Q: What surface of the target does this binder cover?

A: The target is a response regulator from Bacteroidota, possibly just one domain of it. The binder, a miniprotein with two helices, covers a largely hydrophobic helical face and the neighbouring loops, with charged residues at one edge. All structures and effects on binding here are computed, and none of these binders has been made or tested.

Q: The target sequence is MLKVLIVDDDNDLLEMVSLILQTHGMEVLSLNDHTDFFTALSNYKPDLVVLDIYLNDADGRELCRQLKKTEEFSGTPVLLYSAGHISPSSIEDCQANDFLQKPFNISVLLNRIHQQVPQPG

The starting binder is NSNSEEEKKLKELIRQLMAKAIELADQLMAVIEKAKKRGKETEEQRKERIRLKRKVLIYLKTIKELMNQ

Folding the sequences together gives this model.
């Protein structure tokens, strides 16, 4: 079962997306801020991270950069998303694996998750 | 046989409900982001957000119950 960590400070979006991923057979841990992000990475050991760029007290690109610099987690795919205008170079610089512009179709998110972590064969 | 036909009907119902839940979820995300772009949620946007969220949750709860049969 695929384990997904999702971080978003919008509780409605967080709850909705988490439930949809769960009904598609994923295990989900959701965080509504960045405070416990690295503790969750260590304890939950997700297969993939879905991360909003604009969090109240943090930037998801910086969290992604720190994740990728940490040897234990550097192989974990990170999908960033944002409503704001985000330069492609800032996505590349933080080593994120993918980026989605909000609003996006939920089916696109599902497909992008499976592209990053294909089911074994 | 009738059991296989009932299973096909159940799977098709779940598929139809999931498609509807996803359509409503897309609408909910659009409402959320439109309100953020303005910087202030109007009362009309708040009502629509709450309405859409409630519908999405009902569909997903129903789907979960059907999948557990």
């Amino acid at each position: 079962m695929l384990k997904v960590l999702i971080v978003d400070d919008d509780n409605d979006l967080l709850e909705m997306v988490s439930l949809i991923l769960q009904t598609h057979g994923m295990e989900v841990l959701s965080l509504n801020d960045h405070t416990d992000f690295f503790t969750a990475l260590s304890n939950y050991k997700p297969d993939l991270v879905v991360l909003d760029i604009y969090l109240n007290d943090a930037d998801g690109r910086e969290l992604c950069r720190q994740l990728k610099k940490t040897e234990e987690f550097s192989g974990t795919p990170v999908l960033l998303y944002s409503a704001g205008h985000i330069s492609p170079s800032s996505i590349e610089d933080c080593q994120a694996n993918d980026f989605l512009q909000k609003p996006f179709n939920i089916s696109v998110l599902l497909n992008r998750i499976h592209q990053q972590v294909p089911q074994p064969g | 046989n009738s059991n296989s036909e009932e299973e096909k009907k159940l799977k098709e119902l779940i598929r139809q409900l999931m498609a509807k839940a996803i359509e409503l979820a897309d609408q909910l995300m659009a409402v959320i982001e439109k309100a953020k772009k303005r910087g202030k949620e109007t009362e009309e946007q708040r009502k629509e957000r709450i309405r859409l969220k409630r519908k999405v949750l009902i569909y997903l709860k129903t789907i979960k119950e059907l999948m557990n049969q």

What happens when the binder's leucine 28 goes to lysine?

A: Computed binding goes down sharply. Leu28, in the first helix, rests against the target's Met16, whereas lysine finds no lasting contact and the binder sits differently. A charge probably suits this greasy spot poorly. The starting design stays.

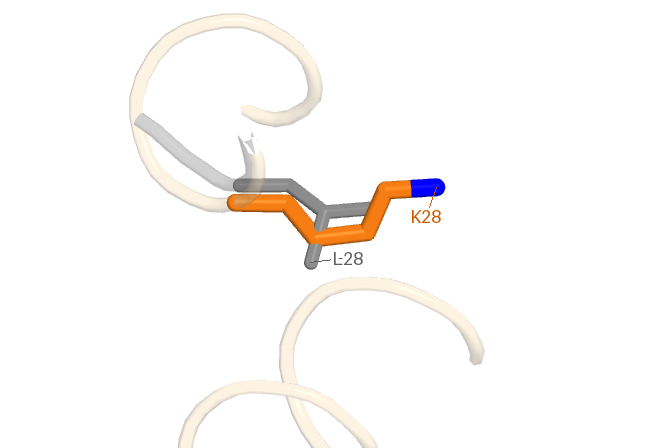
Leucine 28 to lysine, with the old binder laid onto the new pose, the old side chain gray and the new one orange; target residues, blue in close-ups, are too distant to be drawn. Here and below, any dashes link polar atoms that lie close in one sampled model; some don't hold up in repeat predictions, and the text doesn't count them.

Q: How about isoleucine 32 to valine, glutamate 33 to tyrosine and methionine 67 to arginine together?

A: This candidate ranks far worse and is dropped. The shorter Val32 loses the packing on the target's Leu13. Tyr33 trades a salt bridge with the target's Lys102 for packing on Ala83, Lys102 and Pro103, while Arg67, in the second helix, hydrogen bonds to the backbone of the target's Thr23. No single mutation can be blamed.

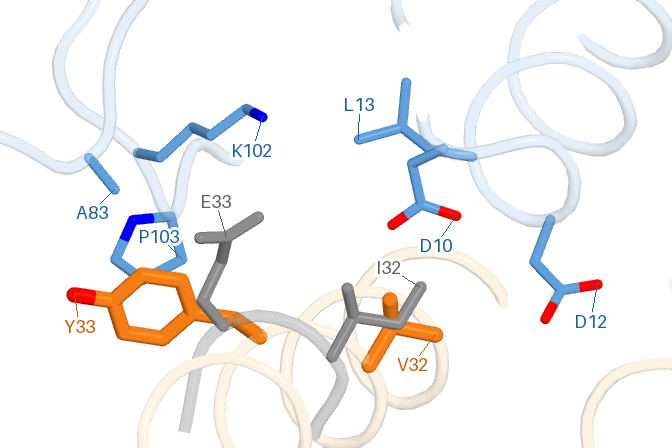
Isoleucine 32 to valine and glutamate 33 to tyrosine, with the target's Leu13, Ala83, Lys102 and Pro103.

Q: And aspartate 26 to asparagine?

A: That is expected to help, giving a new best design so far. Asp26 already lies against the target's Asn105 and hydrogen bonds to the backbone of Ile106. Asparagine keeps both and adds a hydrogen bond to Asn105, while the binder's Met29 gains packing on Ile106. A neutral polar group may fit this loop edge better than a charged one.

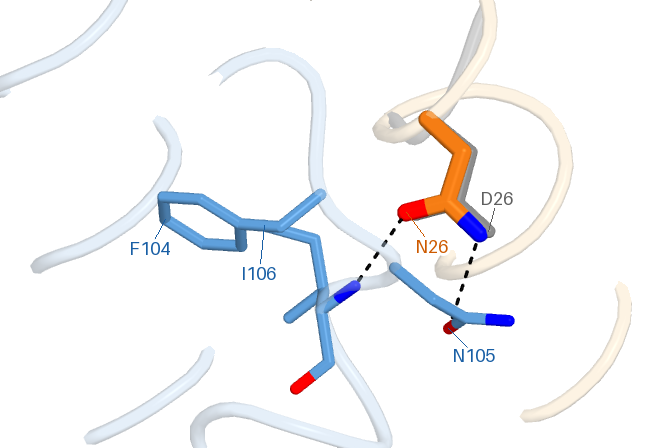
Aspartate 26 to asparagine, with the target's Phe104, Asn105 and Ile106.

Q: What about alanine 25 to methionine, glutamate 33 to glycine and lysine 36 to alanine?

A: The combination is predicted to be very damaging and is not kept. Met25 reaches beyond the target's Met16 to Ile20 and Ile106, but the other mutations remove the salt bridges to its Lys102 and Asp10. The binder's Met29 also loses the target's Ile106, and Ile32 loses Leu13. Crowding at position 25 or the lost charges could be responsible.

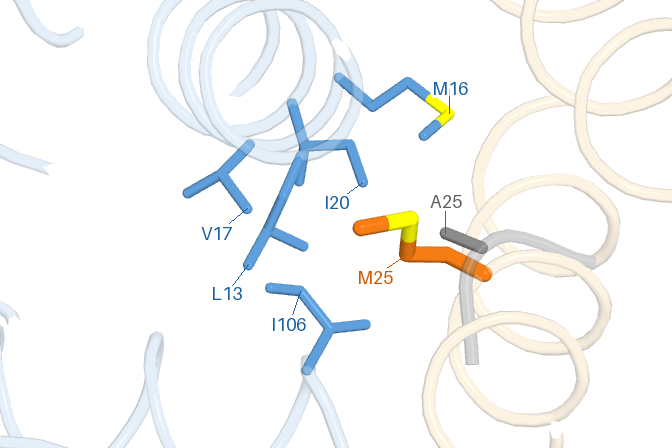
Alanine 25 to methionine, with the target's Met16, Ile20 and Ile106.

Q: Suppose we combine methionine 18 to tyrosine, arginine 49 to glutamine and methionine 67 to glutamine?

A: The result ranks far worse, so we leave it. Beforehand, Met18 lies on the target's Thr23 and His24, Arg49 forms a salt bridge with its Asp12, and Met67 grazes its Thr23. Afterwards the binder cannot be placed reliably, leaving no new contacts to explain the drop.

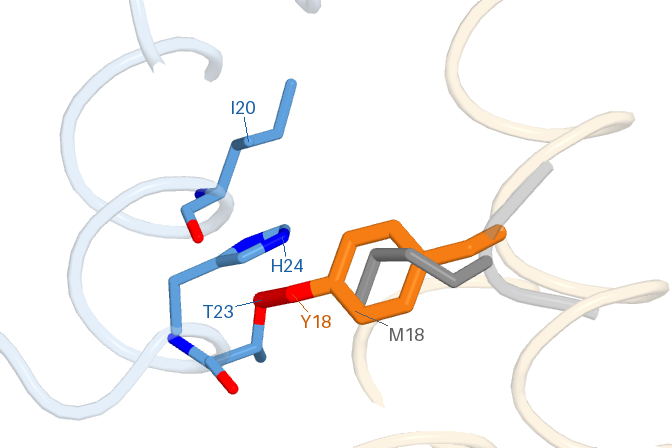
Methionine 18 to tyrosine, with the target's Ile20, Thr23 and His24.

Q: What does leucine 60 to alanine do?

A: Computed binding goes up, and Ala60 joins Asn26 in the best design so far. Leu60, in the second helix, contacts the target's Leu19 and Ile20, while alanine keeps only Leu19. The first helix, however, gains packing on the target: Ile22 on His24, Ala25 on Ile20 and Met29 on Met16, although Met18 leaves Thr23. The smaller side chain plausibly lets that helix settle better.

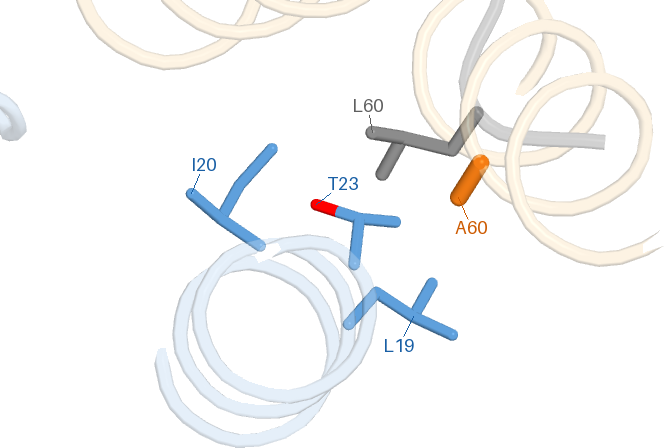
Leucine 60 to alanine, with the target's Leu19, Ile20 and Thr23.

Q: And lysine 36 to glutamate?

A: This is expected to hurt, so lysine stays. Lys36 forms a salt bridge with the target's Asp10, despite lying near the target's positive Lys102. Glutamate puts a negative charge beside Asp10, probably turning attraction into repulsion.

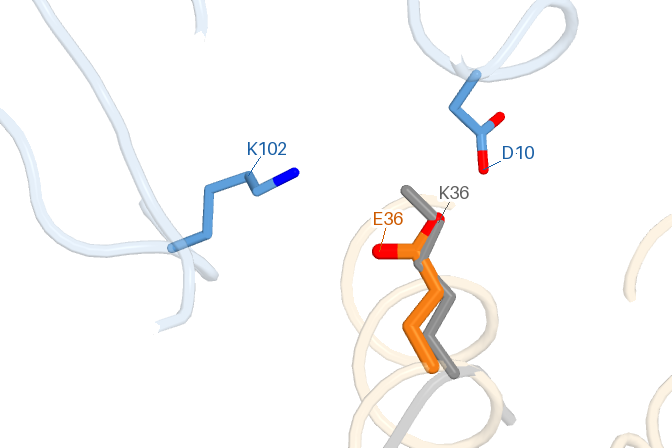
Lysine 36 to glutamate, with the target's Asp10 and Lys102.

Q: How does glutamate 33 to valine fare?

A: It is predicted to be tolerated, with no gain, so it is not adopted. Valine gives up the salt bridge with the target's Lys102 but still leans on that residue and adds Pro103. Nonpolar contact seems to make up for the lost charge pair.

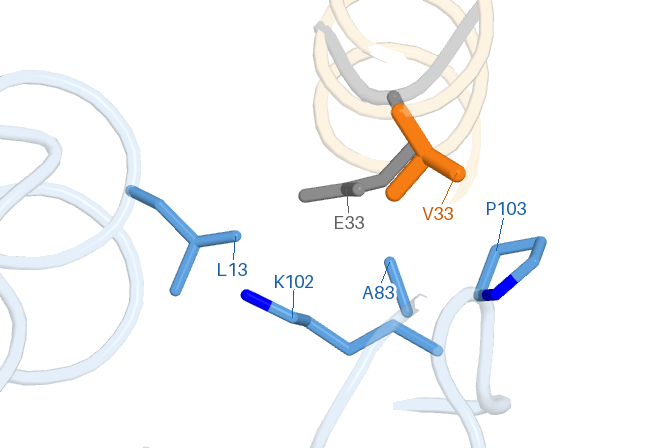
Glutamate 33 to valine, with the target's Lys102 and Pro103.

Q: What about glutamate 33 to tyrosine alone?

A: It ranks about level, and Glu33 remains. Tyrosine spreads over the target's Leu13, Ala83, Lys102 and Pro103, with a hydrogen bond to Lys102 replacing the salt bridge. Meanwhile the binder's Ile32 loses its packing on Leu13, and Lys36 its packing on Asp10, which may cancel any benefit. The earlier drop in the candidate containing Tyr33 therefore more likely involves Val32 or Arg67, though the background differs.

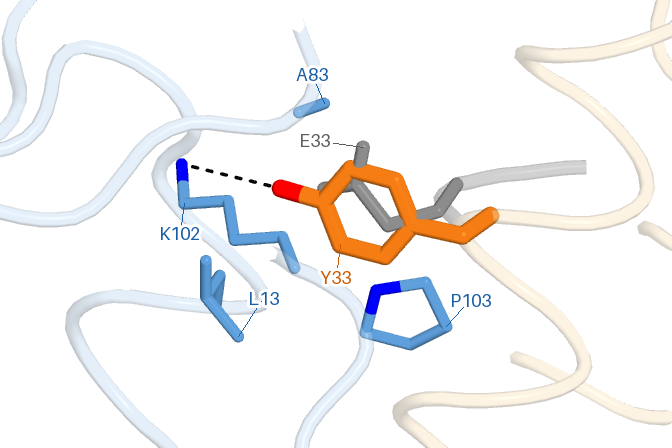
Glutamate 33 to tyrosine, with the target's Leu13, Ala83, Lys102 and Pro103.

Q: Does asparagine 68 to glutamine matter?

A: Computed binding hardly moves, and the mutation is set aside. Neither residue, near the end of the binder's second helix, stays in contact with the target.

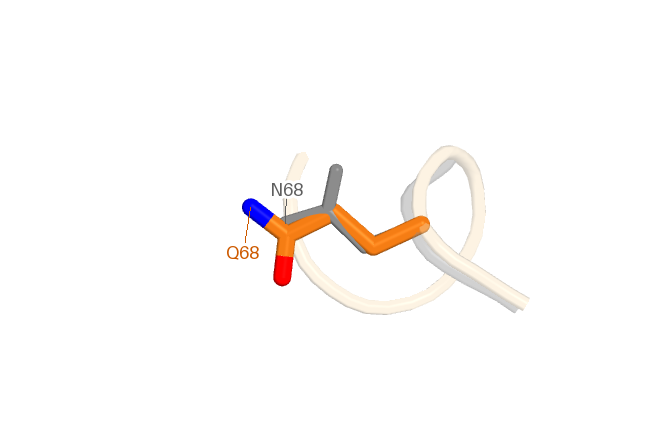
Asparagine 68 to glutamine, with no target residue near enough to be drawn.

Q: And alanine 21 to isoleucine?

A: The ranking is essentially unchanged, so alanine stays. Ala21 only brushes the target's Ile20, whereas isoleucine packs against it, and the binder's Ile22 picks up the target's Ile106. The contacts do not explain why this extra packing brings no gain.

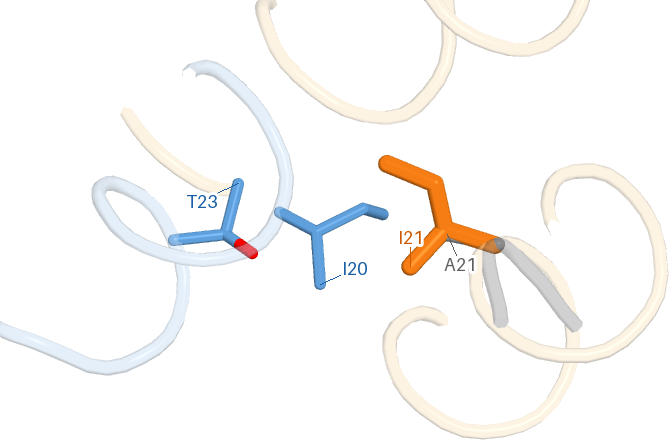
Alanine 21 to isoleucine, with the target's Ile20 and Thr23.

Q: What comes of glutamate 33 to valine, lysine 53 to tyrosine and alanine 60 to leucine?

A: Together they are expected to hurt badly and are discarded. Val33 again lies on the target's Lys102 and Pro103. Tyr53 replaces salt bridges to the target's Asp12 and Glu15 with a hydrogen bond to Glu15. Leu60 regains the target's Ile20, while the binder's Ala25 loses it and Ile22 loses the target's His24. Since Val33 alone is neutral, suspicion falls on the lost charge and the restored bulk.

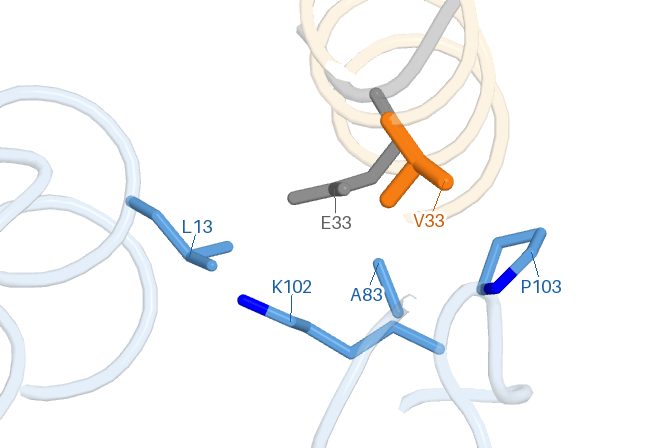
Glutamate 33 to valine, with the target's Lys102 and Pro103.

Q: How about asparagine 26 to serine?

A: Serine is predicted to be tolerated, but does not displace asparagine. It keeps the hydrogen bond to the backbone of the target's Ile106 and loses the one to Asn105. The binder's Met29 lets go of Ile106, while Ile22 gains the target's Ile106, Ser107 and Leu110. Asparagine's advantage over aspartate may thus owe more to shedding the charge than to the extra hydrogen bond.

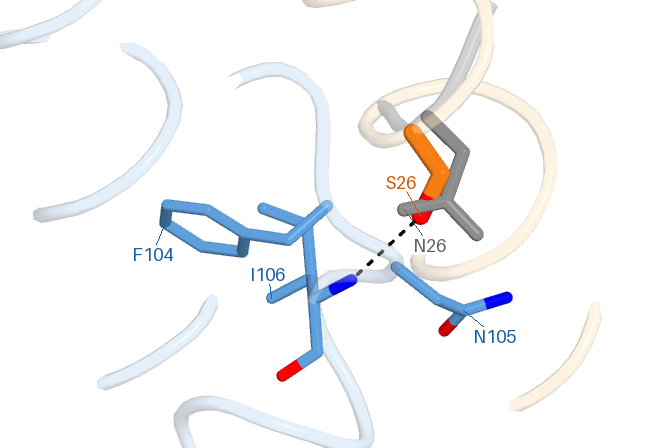
Asparagine 26 to serine, with the target's Phe104, Asn105 and Ile106.

Q: What about methionine 18 to glutamine, alanine 25 to glycine and leucine 57 to proline?

A: This set is predicted to be advantageous, and all of it enters the best design so far. Gln18 keeps methionine's contact with the target's His24 and adds a hydrogen bond to the backbone of Thr23. Gly25 only skims the target's Met16 and Ile20, where alanine packs, and Pro57 lies on its Leu19 as leucine does. The binder's Val56 gains the target's Met16, while Lys53 loses its salt bridge with Glu15. Glycine and proline usually destabilize helices, so the gain is surprising, and no single mutation can take the credit.

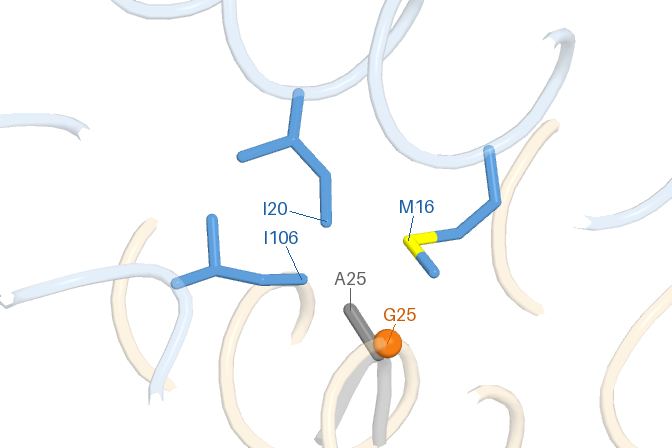
Alanine 25 to glycine, with the target's Met16, Ile20 and Ile106.

Q: And glutamate 33 to leucine?

A: Computed binding holds steady, and glutamate is retained. Like valine, leucine exchanges the salt bridge for packing on the target's Lys102 and Pro103, apparently an even trade.

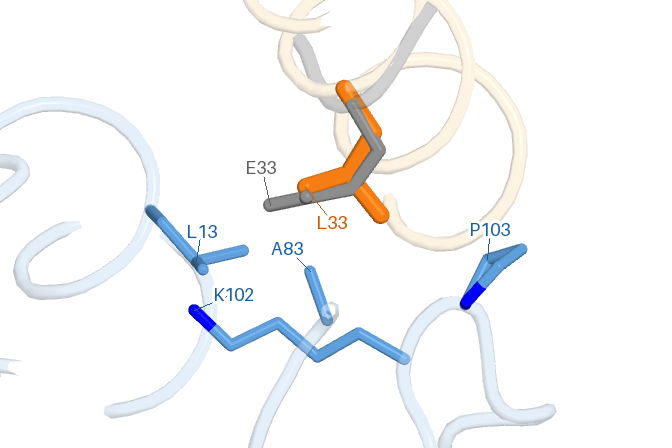
Glutamate 33 to leucine, with the target's Lys102 and Pro103.

Q: What does lysine 53 to tyrosine do by itself?

A: It ranks far worse, so Lys53 stays. Lysine lies against the target's Asp12 and forms a salt bridge with it. Tyrosine holds no stable contact, and the binder adopts another pose. This suggests that the charge pair helps anchor the second helix, and that Tyr53 contributes to the earlier combination's drop.

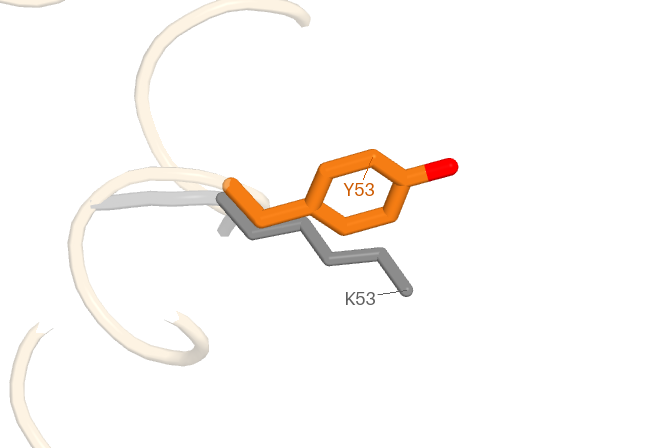
Lysine 53 to tyrosine, with the old binder laid onto the new pose and no target residue near enough to be drawn.

Q: And isoleucine 63 to tyrosine?

A: Computed binding falls steeply, and isoleucine is kept. Tyrosine preserves the packing on the target's Thr23 and adds a hydrogen bond to its backbone, but the binder's Lys64 loses both its packing and its hydrogen bond with the target's Gln22. The large ring may push this end of the helix out of place.

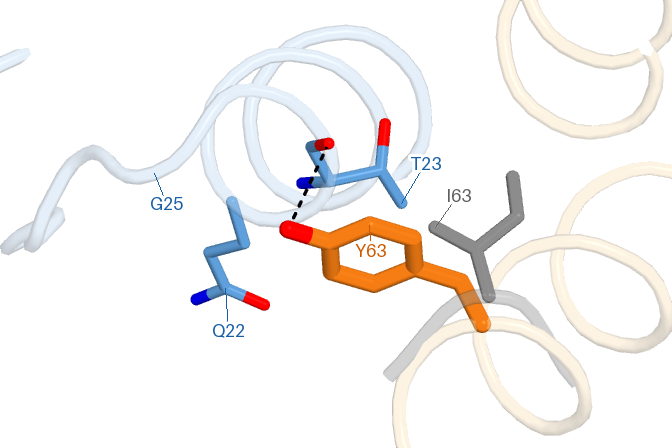
Isoleucine 63 to tyrosine, with the target's Gln22, Thr23 and Gly25.

Q: Which design is best overall?

A: The one carrying Gln18, Gly25, Asn26, Pro57 and Ala60. It ranks far better than the start, and its interface is predicted with confidence.

Its sequence is NSNSEEEKKLKELIRQLQAKAIELGNQLMAVIEKAKKRGKETEEQRKERIRLKRKVPIYAKTIKELMNQ

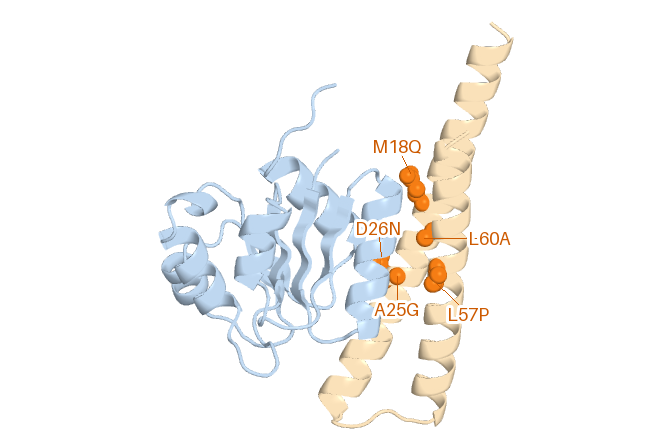
The final complex, with the target pale blue, the binder pale orange and the side chains that differ from the start as orange spheres.

Q: So what does this target want from a binder?

A: The predictions favor a hydrophobic centre, with the binder's Leu28, Met29, Ile32 and Val56 covering the target's Leu13 and Met16, and Met29 extending to its Pro103, Phe104 and Ile106. They favor positive charges at the acidic edge, with the binder's Lys36 facing Asp10, and Arg49 and Lys53 facing Asp12.

Binder position 26 does best with a neutral polar side chain that hydrogen bonds to the backbone of the target's Ile106, and position 60 prefers alanine to leucine. The binder's Gln18, Ile63 and Lys64 hold the target's stretch from Gln22 to His24, although Gln18, Gly25 and Pro57 are supported only as a set. Position 33 accepts glutamate, valine, leucine or tyrosine.

The modelled effects argue against lysine at 28, glutamate at 36 and tyrosine at 53 or 63, and against gaining a contact at the cost of a neighbour's grip on the target.